The target is a DUF465 domain-containing protein from a Gammaproteobacteria bacterium.

Target sequence: MSKAKPDPIHHRIRHLVSRFPDREEIIRKLHVTNVNFEALCDRYHQVSEEIEGLHRQGGAAVEDIDALKHRRAALEEELMGMMSAGTRI

Starting nanobody, numbered sequentially along the chain: QVQLVESGGGLVQAGGSLRLSCGASGTISGIAVLGWYRQASGKQRELVASILSDGFTIYADSVKGRFTISRDNAKNTVYLQMNSLKPEDTAVYYCKALLITEGRSETYWGQGTQVTVSS

Computed backbone of the complex, before any changes:
């Protein structure tokens, strides 16, 4: 839409920013400067979308939802570690 | 459509090893969750191990350190390496695939393979 803000990465990081609202600036910085951080953010977005979609649909097996949530938590640990290291620079 | 076929089950003595295979029709790289489940006689089917599309693995506490799930995309196959087998590992083992497309999910099950661990 021509009226949307020019923010090309907003959608890709929205779940992560929602999870860490005080860290949006470092998230945006690392997303453009660190290819590994960008890849983990994209995986975090994908997993978050998968979980959200399964909750909307309903009826998904608990073990499948738990596996995706487990991966999301592991991604959060990795991303938090990178955000902490990035702020020390 | 995904079809799953398990193989590699059998009878083994306690302390032994088996390697289960699950061949999939189509590519397994597009499947969100691949898992091994087992069902012992008179019990509910339970998760043993899962591997996600990015290679992340999850194990039930009862098999951690003894079982390893892995995948070979070139062979379109997922494996469960089972070491240090115990009589309580005796069950029918099932391969399961979860496909997620645009928030819709489809689940596919294999027919199962028997694993029997004698004391």
């Amino acid at each position: 839409m021509s009226k949307a803000k020019p923010d090309p990465i907003h959608h890709r990081i929205r779940h992560l920013v929602s999870r860490f609202p005080d860290r949006e600036e470092i998230i945006r910085k690392l997303h453009v400067t660190n290819v590994n951080f960008e890849a983990l953010c994209d995986r975090y977005h994908q997993v978050s979308e998968e979980i959200e979609g399964l909750h909307r649909q309903g009826g998904a097996a608990v073990e499948d939802i738990d596996a995706l949530k487990h991966r999301r938590a592991a991604l959060e640990e990795e991303l938090m570690g990178m955000m902490s290291a990035g702020t020390r620079i | 459509q995904v079809q799953l076929v398990e193989s590699g089950g059998g009878l083994v003595q306690a302390g032994g090893s088996l390697r289960l295979s699950c061949g999939a029709s189509g590519t397994i790289s597009g499947i969100a969750v691949l898992g091994w489940y087992r069902q012992a006689s008179g019990k509910q089917r339970e998760l043993v191990a899962s591997i996600l599309s990015d290679g992340f693995t999850i194990y039930a506490d009862s098999v951690k350190g003894r079982f390893t799930i892995s995948r070979d995309n070139a062979k379109n196959t997922v494996y469960l390496q089972m070491n240090s087998l115990k009589p309580e590992d005796t069950a029918v083992y099932y391969c399961k695939a979860l496909l997620i497309t645009e928030g819709r999910s489809e689940t596919y099950w294999g027919q199962g393979t028997q694993v029997t661990v004698s004391s």

Every structure here is a prediction, and every statement about binding is inferred from those structures rather than measured.

The first step changes the nanobody's Val33 to Ile, in CDR1, and is predicted to strengthen binding greatly. Valine rests against the target's Leu68, whereas isoleucine lies against Asp64. Both are hydrophobic and branch close to the backbone, so the extra carbon probably improves the fit by reaching a little farther. The Ile33 variant becomes the best design so far.

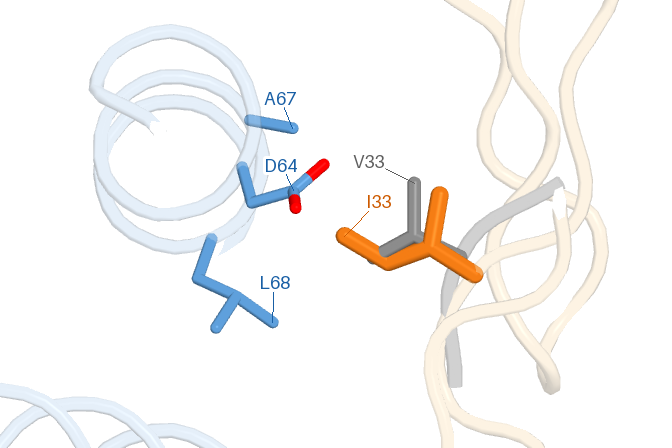
Val33 to Ile beside the target's Asp64, Ala67 and Leu68, with the old side chain gray, the new one orange and target residues blue. Each close-up shows one of several predicted models, with close polar atoms joined by dashes; the description keeps to bonds found in a majority of the models.

In CDR3, Ile100 to Gly is predicted to weaken binding severely. Isoleucine covers the target's Glu50 and Leu54, and with glycine the nanobody has no reliable placement. Removing the side chain gives up hydrophobic contact and makes the loop more flexible, either of which could explain the loss.

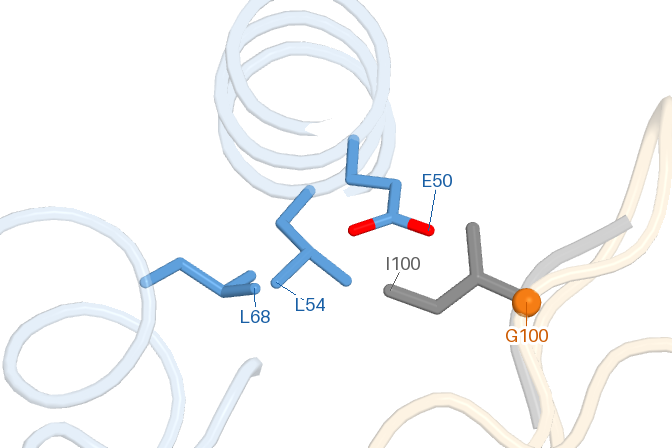
Ile100 to Gly, overlaid on the earlier pose, with the target's Glu50, Leu54 and Leu68.

Changing Asp54 to Trp, in CDR2, is also predicted to weaken binding sharply. The aspartate sits against the target's Arg43 and forms salt bridges with it and Arg71. Tryptophan is bulky and uncharged, seemingly a poor substitute between these positive groups, and no convincing complex emerges.

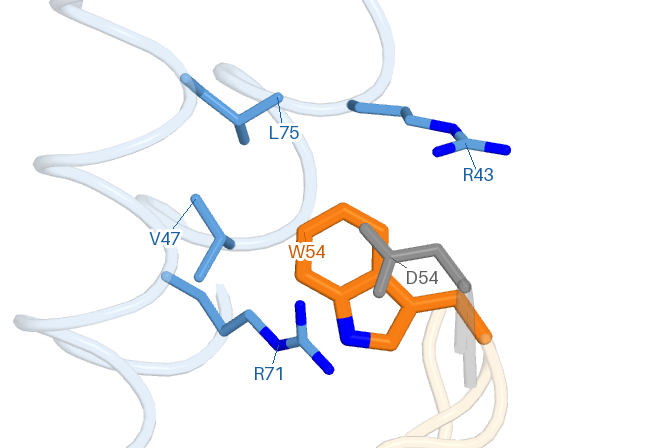
Asp54 to Trp among the target's Arg43, Val47, Arg71 and Leu75.

Much weaker binding is predicted for Asp54 to Gln. Glutamine is polar and can form hydrogen bonds, but it cannot form salt bridges with the target's arginines, and the nanobody's position becomes uncertain. Polarity alone appears insufficient here.

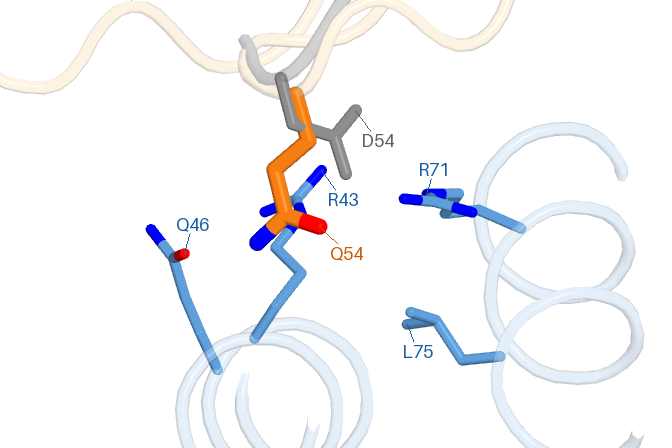
Asp54 to Gln, overlaid on the earlier pose, with the target's Arg43, Gln46, Arg71 and Leu75.

The next step, Leu52 to Val in CDR2, is predicted to weaken binding considerably. In the best design so far, leucine leans on the target's Arg71, whose long side chain offers a nonpolar stretch as well as a charged tip. Valine loses that contact and only grazes Ala67 and Leu68, which suggests that it is too short.

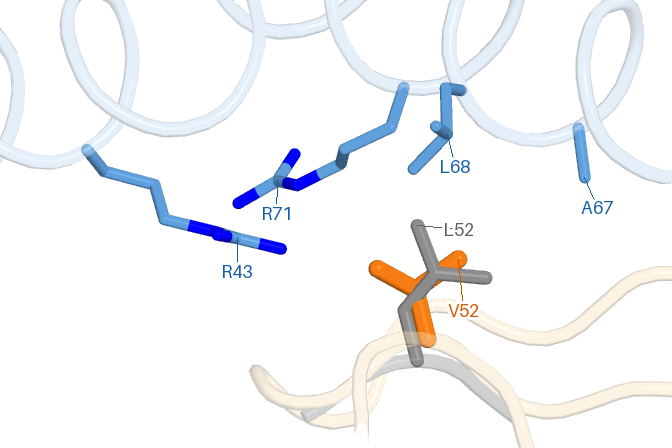
Leu52 to Val near the target's Arg43, Ala67, Leu68 and Arg71.

With Leu52 to Ile, predicted binding again weakens greatly. Isoleucine keeps the contact with the target's Arg71 and also meets Ala67 and Leu68, but the nanobody's Asp54 loses its salt bridge to Arg43. Leucine and isoleucine have the same atoms, so the different branching may be what disturbs the neighboring charge pair.

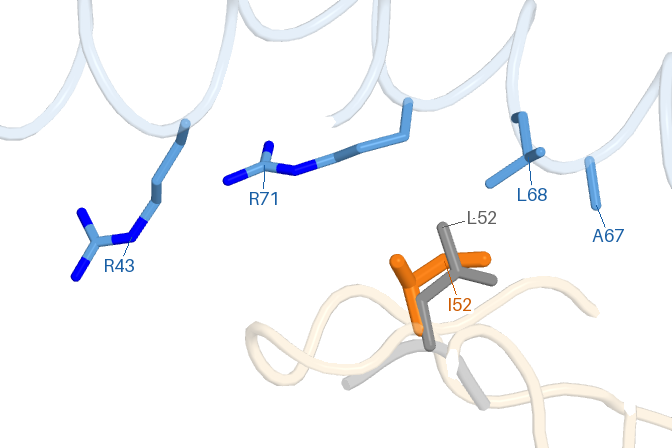
Leu52 to Ile beside the target's Arg43, Ala67, Leu68 and Arg71.

Leu52 to Phe is predicted to weaken binding. The ring fits against the target's Ala67, Leu68 and Arg71, yet elsewhere the nanobody's Ile33 leaves Asp64 and its Ser105, in CDR3, loses its hydrogen bonding to Gln57. The larger side chain may be accommodated at the expense of the other loops, a reason to inspect the whole interface after each change.

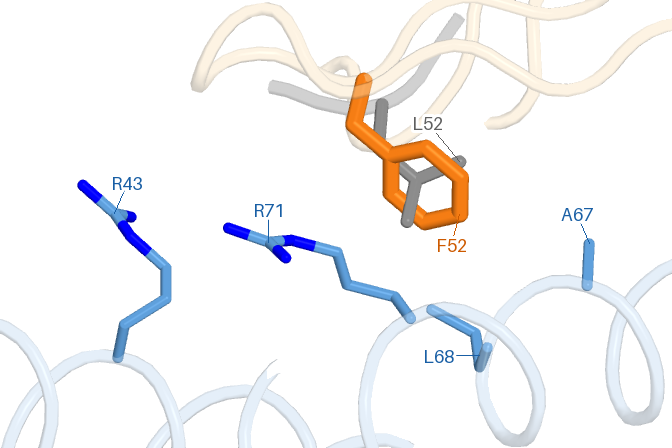
Leu52 to Phe with the target's Arg43, Ala67, Leu68 and Arg71.

Farther along CDR2, Phe56 to Tyr leaves predicted binding essentially unchanged. Both rings lie across the target's His70, Arg71 and Ala74, and tyrosine adds a hydrogen bond to His70. Such a bond may do little more than replace one made with water. Phenylalanine stays in the best design so far.

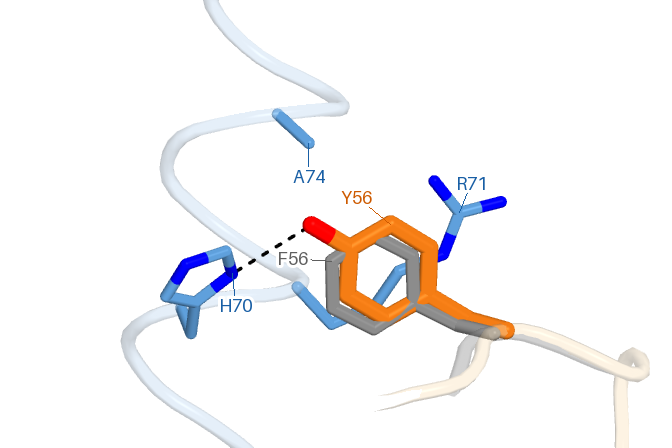
Phe56 to Tyr against the target's His70, Arg71 and Ala74.

Back at position 54, Asp54 to His is predicted to weaken binding markedly. Histidine is mostly neutral and turns positive when protonated, so neither form can replace aspartate's salt bridges to the target's Arg43 and Arg71. The modelled nanobody finds no dependable orientation.

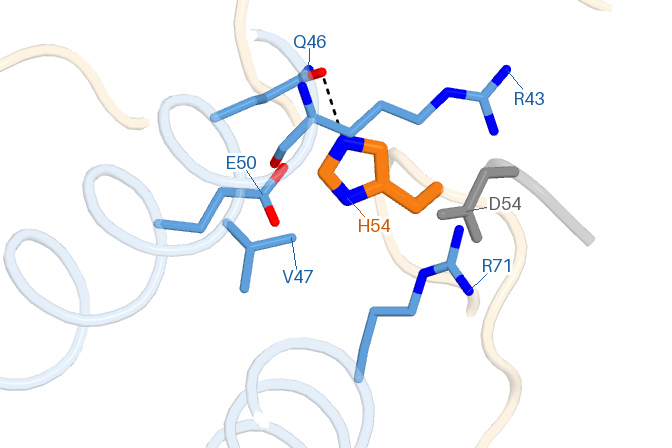
Asp54 to His among the target's Arg43, Gln46, Val47, Glu50 and Arg71.

Asp54 to Asn is predicted to weaken binding by a wide margin, and again the complex is poorly defined. Asparagine closely matches aspartate in size and shape but has no charge. Alongside tryptophan, glutamine and histidine, it points to the negative charge as the feature that the target's arginines require.

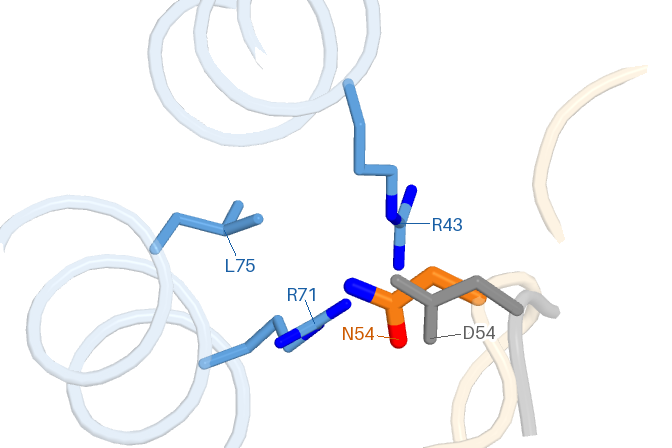
Asp54 to Asn, overlaid on the earlier pose, with the target's Arg43, Arg71 and Leu75.

Returning to CDR1, Ile33 to Thr is predicted to weaken binding drastically. The nanobody adopts a different pose, in which threonine only brushes the target's Ala74 and Glu78 and the contact with Asp64 is gone. Threonine is branched like isoleucine but smaller and more polar, so hydrophobic bulk here seems to help hold the nanobody in place.

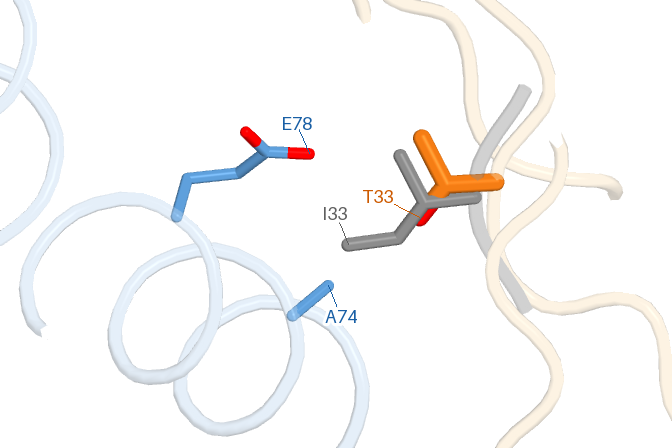
Ile33 to Thr, with the earlier nanobody overlaid on the variant's pose, near the target's Ala74 and Glu78.

One position away, Ala32 to Tyr is predicted to make binding far weaker. Alanine makes only glancing contact with the target's Glu50, and the tyrosine variant yields no trustworthy arrangement. A light contact need not mean spare room, and the ring may crowd the target or distort CDR1.

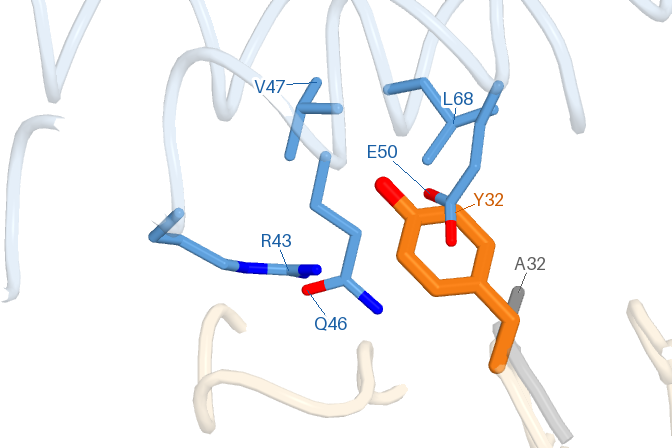
Ala32 to Tyr, overlaid on the earlier pose, with the target's Arg43, Gln46, Val47, Glu50 and Leu68.

A large drop in predicted binding follows Phe56 to Leu. Leucine still meets the target's His70 and Arg71 but no longer reaches Ala74, and the nanobody's Asp54 stops nestling against Arg43. A broad, flat ring apparently covers this stretch of helix better than a branched hydrophobic chain does.

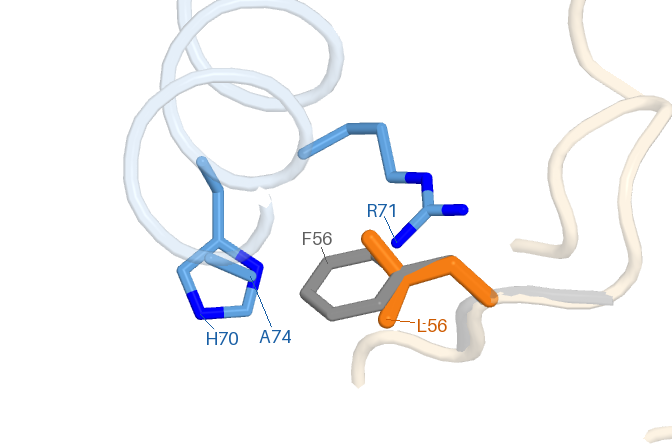
Phe56 to Leu against the target's His70, Arg71 and Ala74.

In CDR3, Lys96 to Arg is predicted to weaken binding substantially. Lysine forms salt bridges with the target's Glu63 and Asp64, while arginine keeps only the one with Asp64, and the nanobody shifts. Since the charge is preserved, the likely cause is arginine's longer reach and wider tip.

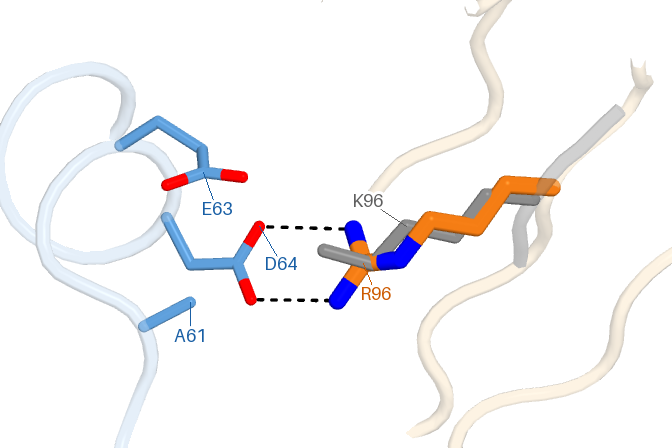
Lys96 to Arg near the target's Ala61, Glu63 and Asp64.

Leu52 to Asp is predicted to weaken binding steeply, and it leaves the pose unresolved. A negative charge near the target's Arg71 might look attractive, but leucine supplies nonpolar contact there. Aspartate probably gives up that fit while placing a charge close to the nanobody's own Asp54.

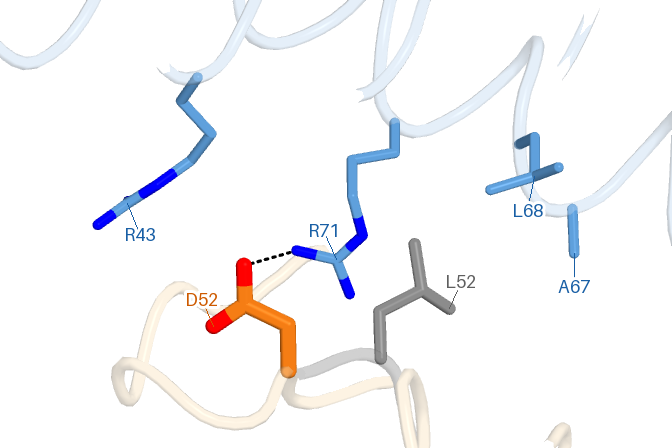
Leu52 to Asp beside the target's Arg43, Ala67, Leu68 and Arg71.

For Leu52 to Tyr, the prediction is likewise much weaker binding. No credible pose replaces the one in which leucine rests on the target's Arg71. Phenylalanine is already unfavorable here, and an added hydroxyl may be harder still to bury. Taken together, the changes at this position suggest a space closely matched to leucine.

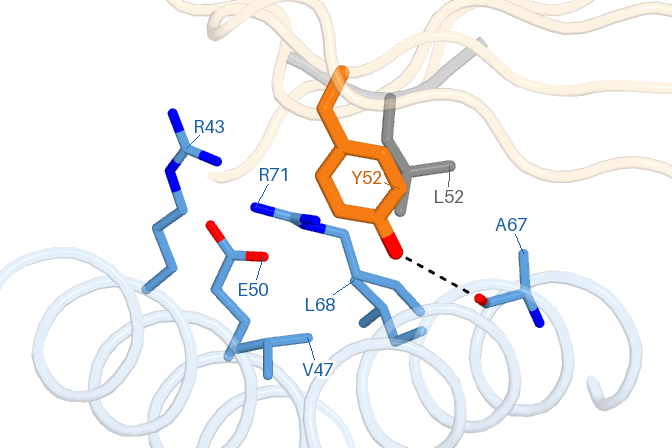
Leu52 to Tyr among the target's Arg43, Val47, Glu50, Ala67, Leu68 and Arg71.

Changing Phe56 to His is predicted to weaken binding heavily. Histidine retains contact with the target's Arg71 but loses His70 and Ala74. Its ring is aromatic, though smaller and more polar, so the six-membered ring shared by phenylalanine and tyrosine seems to be what this surface favors.

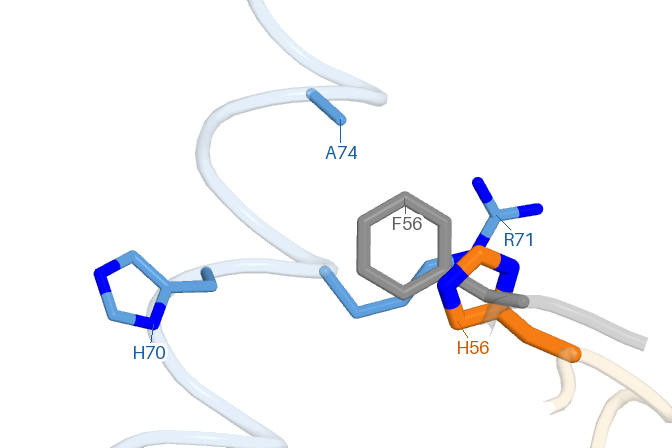
Phe56 to His against the target's His70, Arg71 and Ala74.

Also in CDR2, Ile58 to Asn is predicted to strengthen binding. Asparagine keeps isoleucine's contact with the target's Ala67 and adds a hydrogen bond to His70, while the nanobody's framework residue Leu47 comes to rest on Glu63. Tyr56 also bonds to His70 without a gain, so the benefit may owe something to this wider adjustment as well as to the new bond. Asn58 is carried forward.

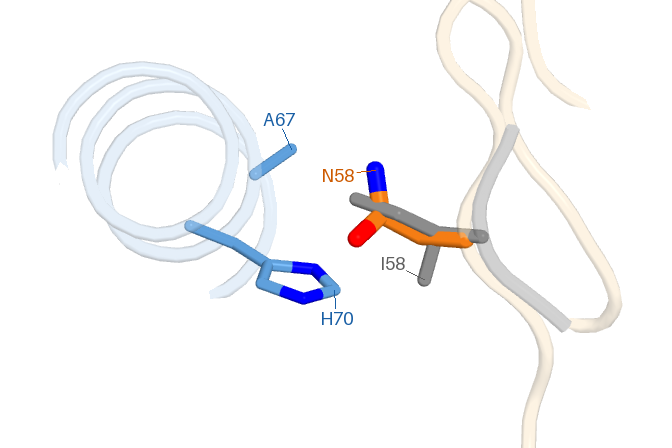
Ile58 to Asn beside the target's Ala67 and His70.

The best design overall combines Val33 to Ile with Ile58 to Asn. It is predicted to bind much more strongly than the starting nanobody, and its interface is modelled with confidence.

Final nanobody: QVQLVESGGGLVQAGGSLRLSCGASGTISGIAILGWYRQASGKQRELVASILSDGFTNYADSVKGRFTISRDNAKNTVYLQMNSLKPEDTAVYYCKALLITEGRSETYWGQGTQVTVSS

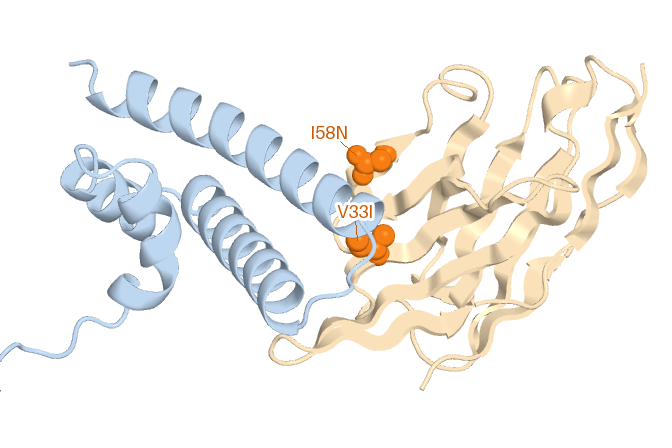
The whole final complex, with the target pale blue, the nanobody pale orange and the side chains that differ from the start as orange spheres.

Against this largely helical site, the predictions favor well-placed charges surrounded by closely fitting side chains. The nanobody's Asp54 supplies a negative charge for the target's Arg43 and Arg71, and its Lys96 a positive one for Asp64. Nonpolar contact comes from Ile33 on the target's Asp64 and Leu68, Leu52 on Arg71, and Ile100 on Glu50 and Leu54. Position 56 favors phenylalanine or tyrosine across the target's His70, Arg71 and Ala74, and position 58 favors asparagine, which can hydrogen-bond to His70.

The nanobody's Tyr37 and Leu47 meet the target's Glu63, its Leu98 meets Asp64 and its Ser105 hydrogen-bonds to Gln57, but none of these is varied, so their preferences remain unknown.

The predictions argue against removing the charge at 54, swapping lysine for arginine at 96, altering leucine's size or branching at 52, or putting a large ring at 32. They also disfavor threonine at 33, glycine at 100, and leucine or histidine at 56. Above all, they favor small adjustments that preserve the existing contacts over local gains that disturb the rest of the interface.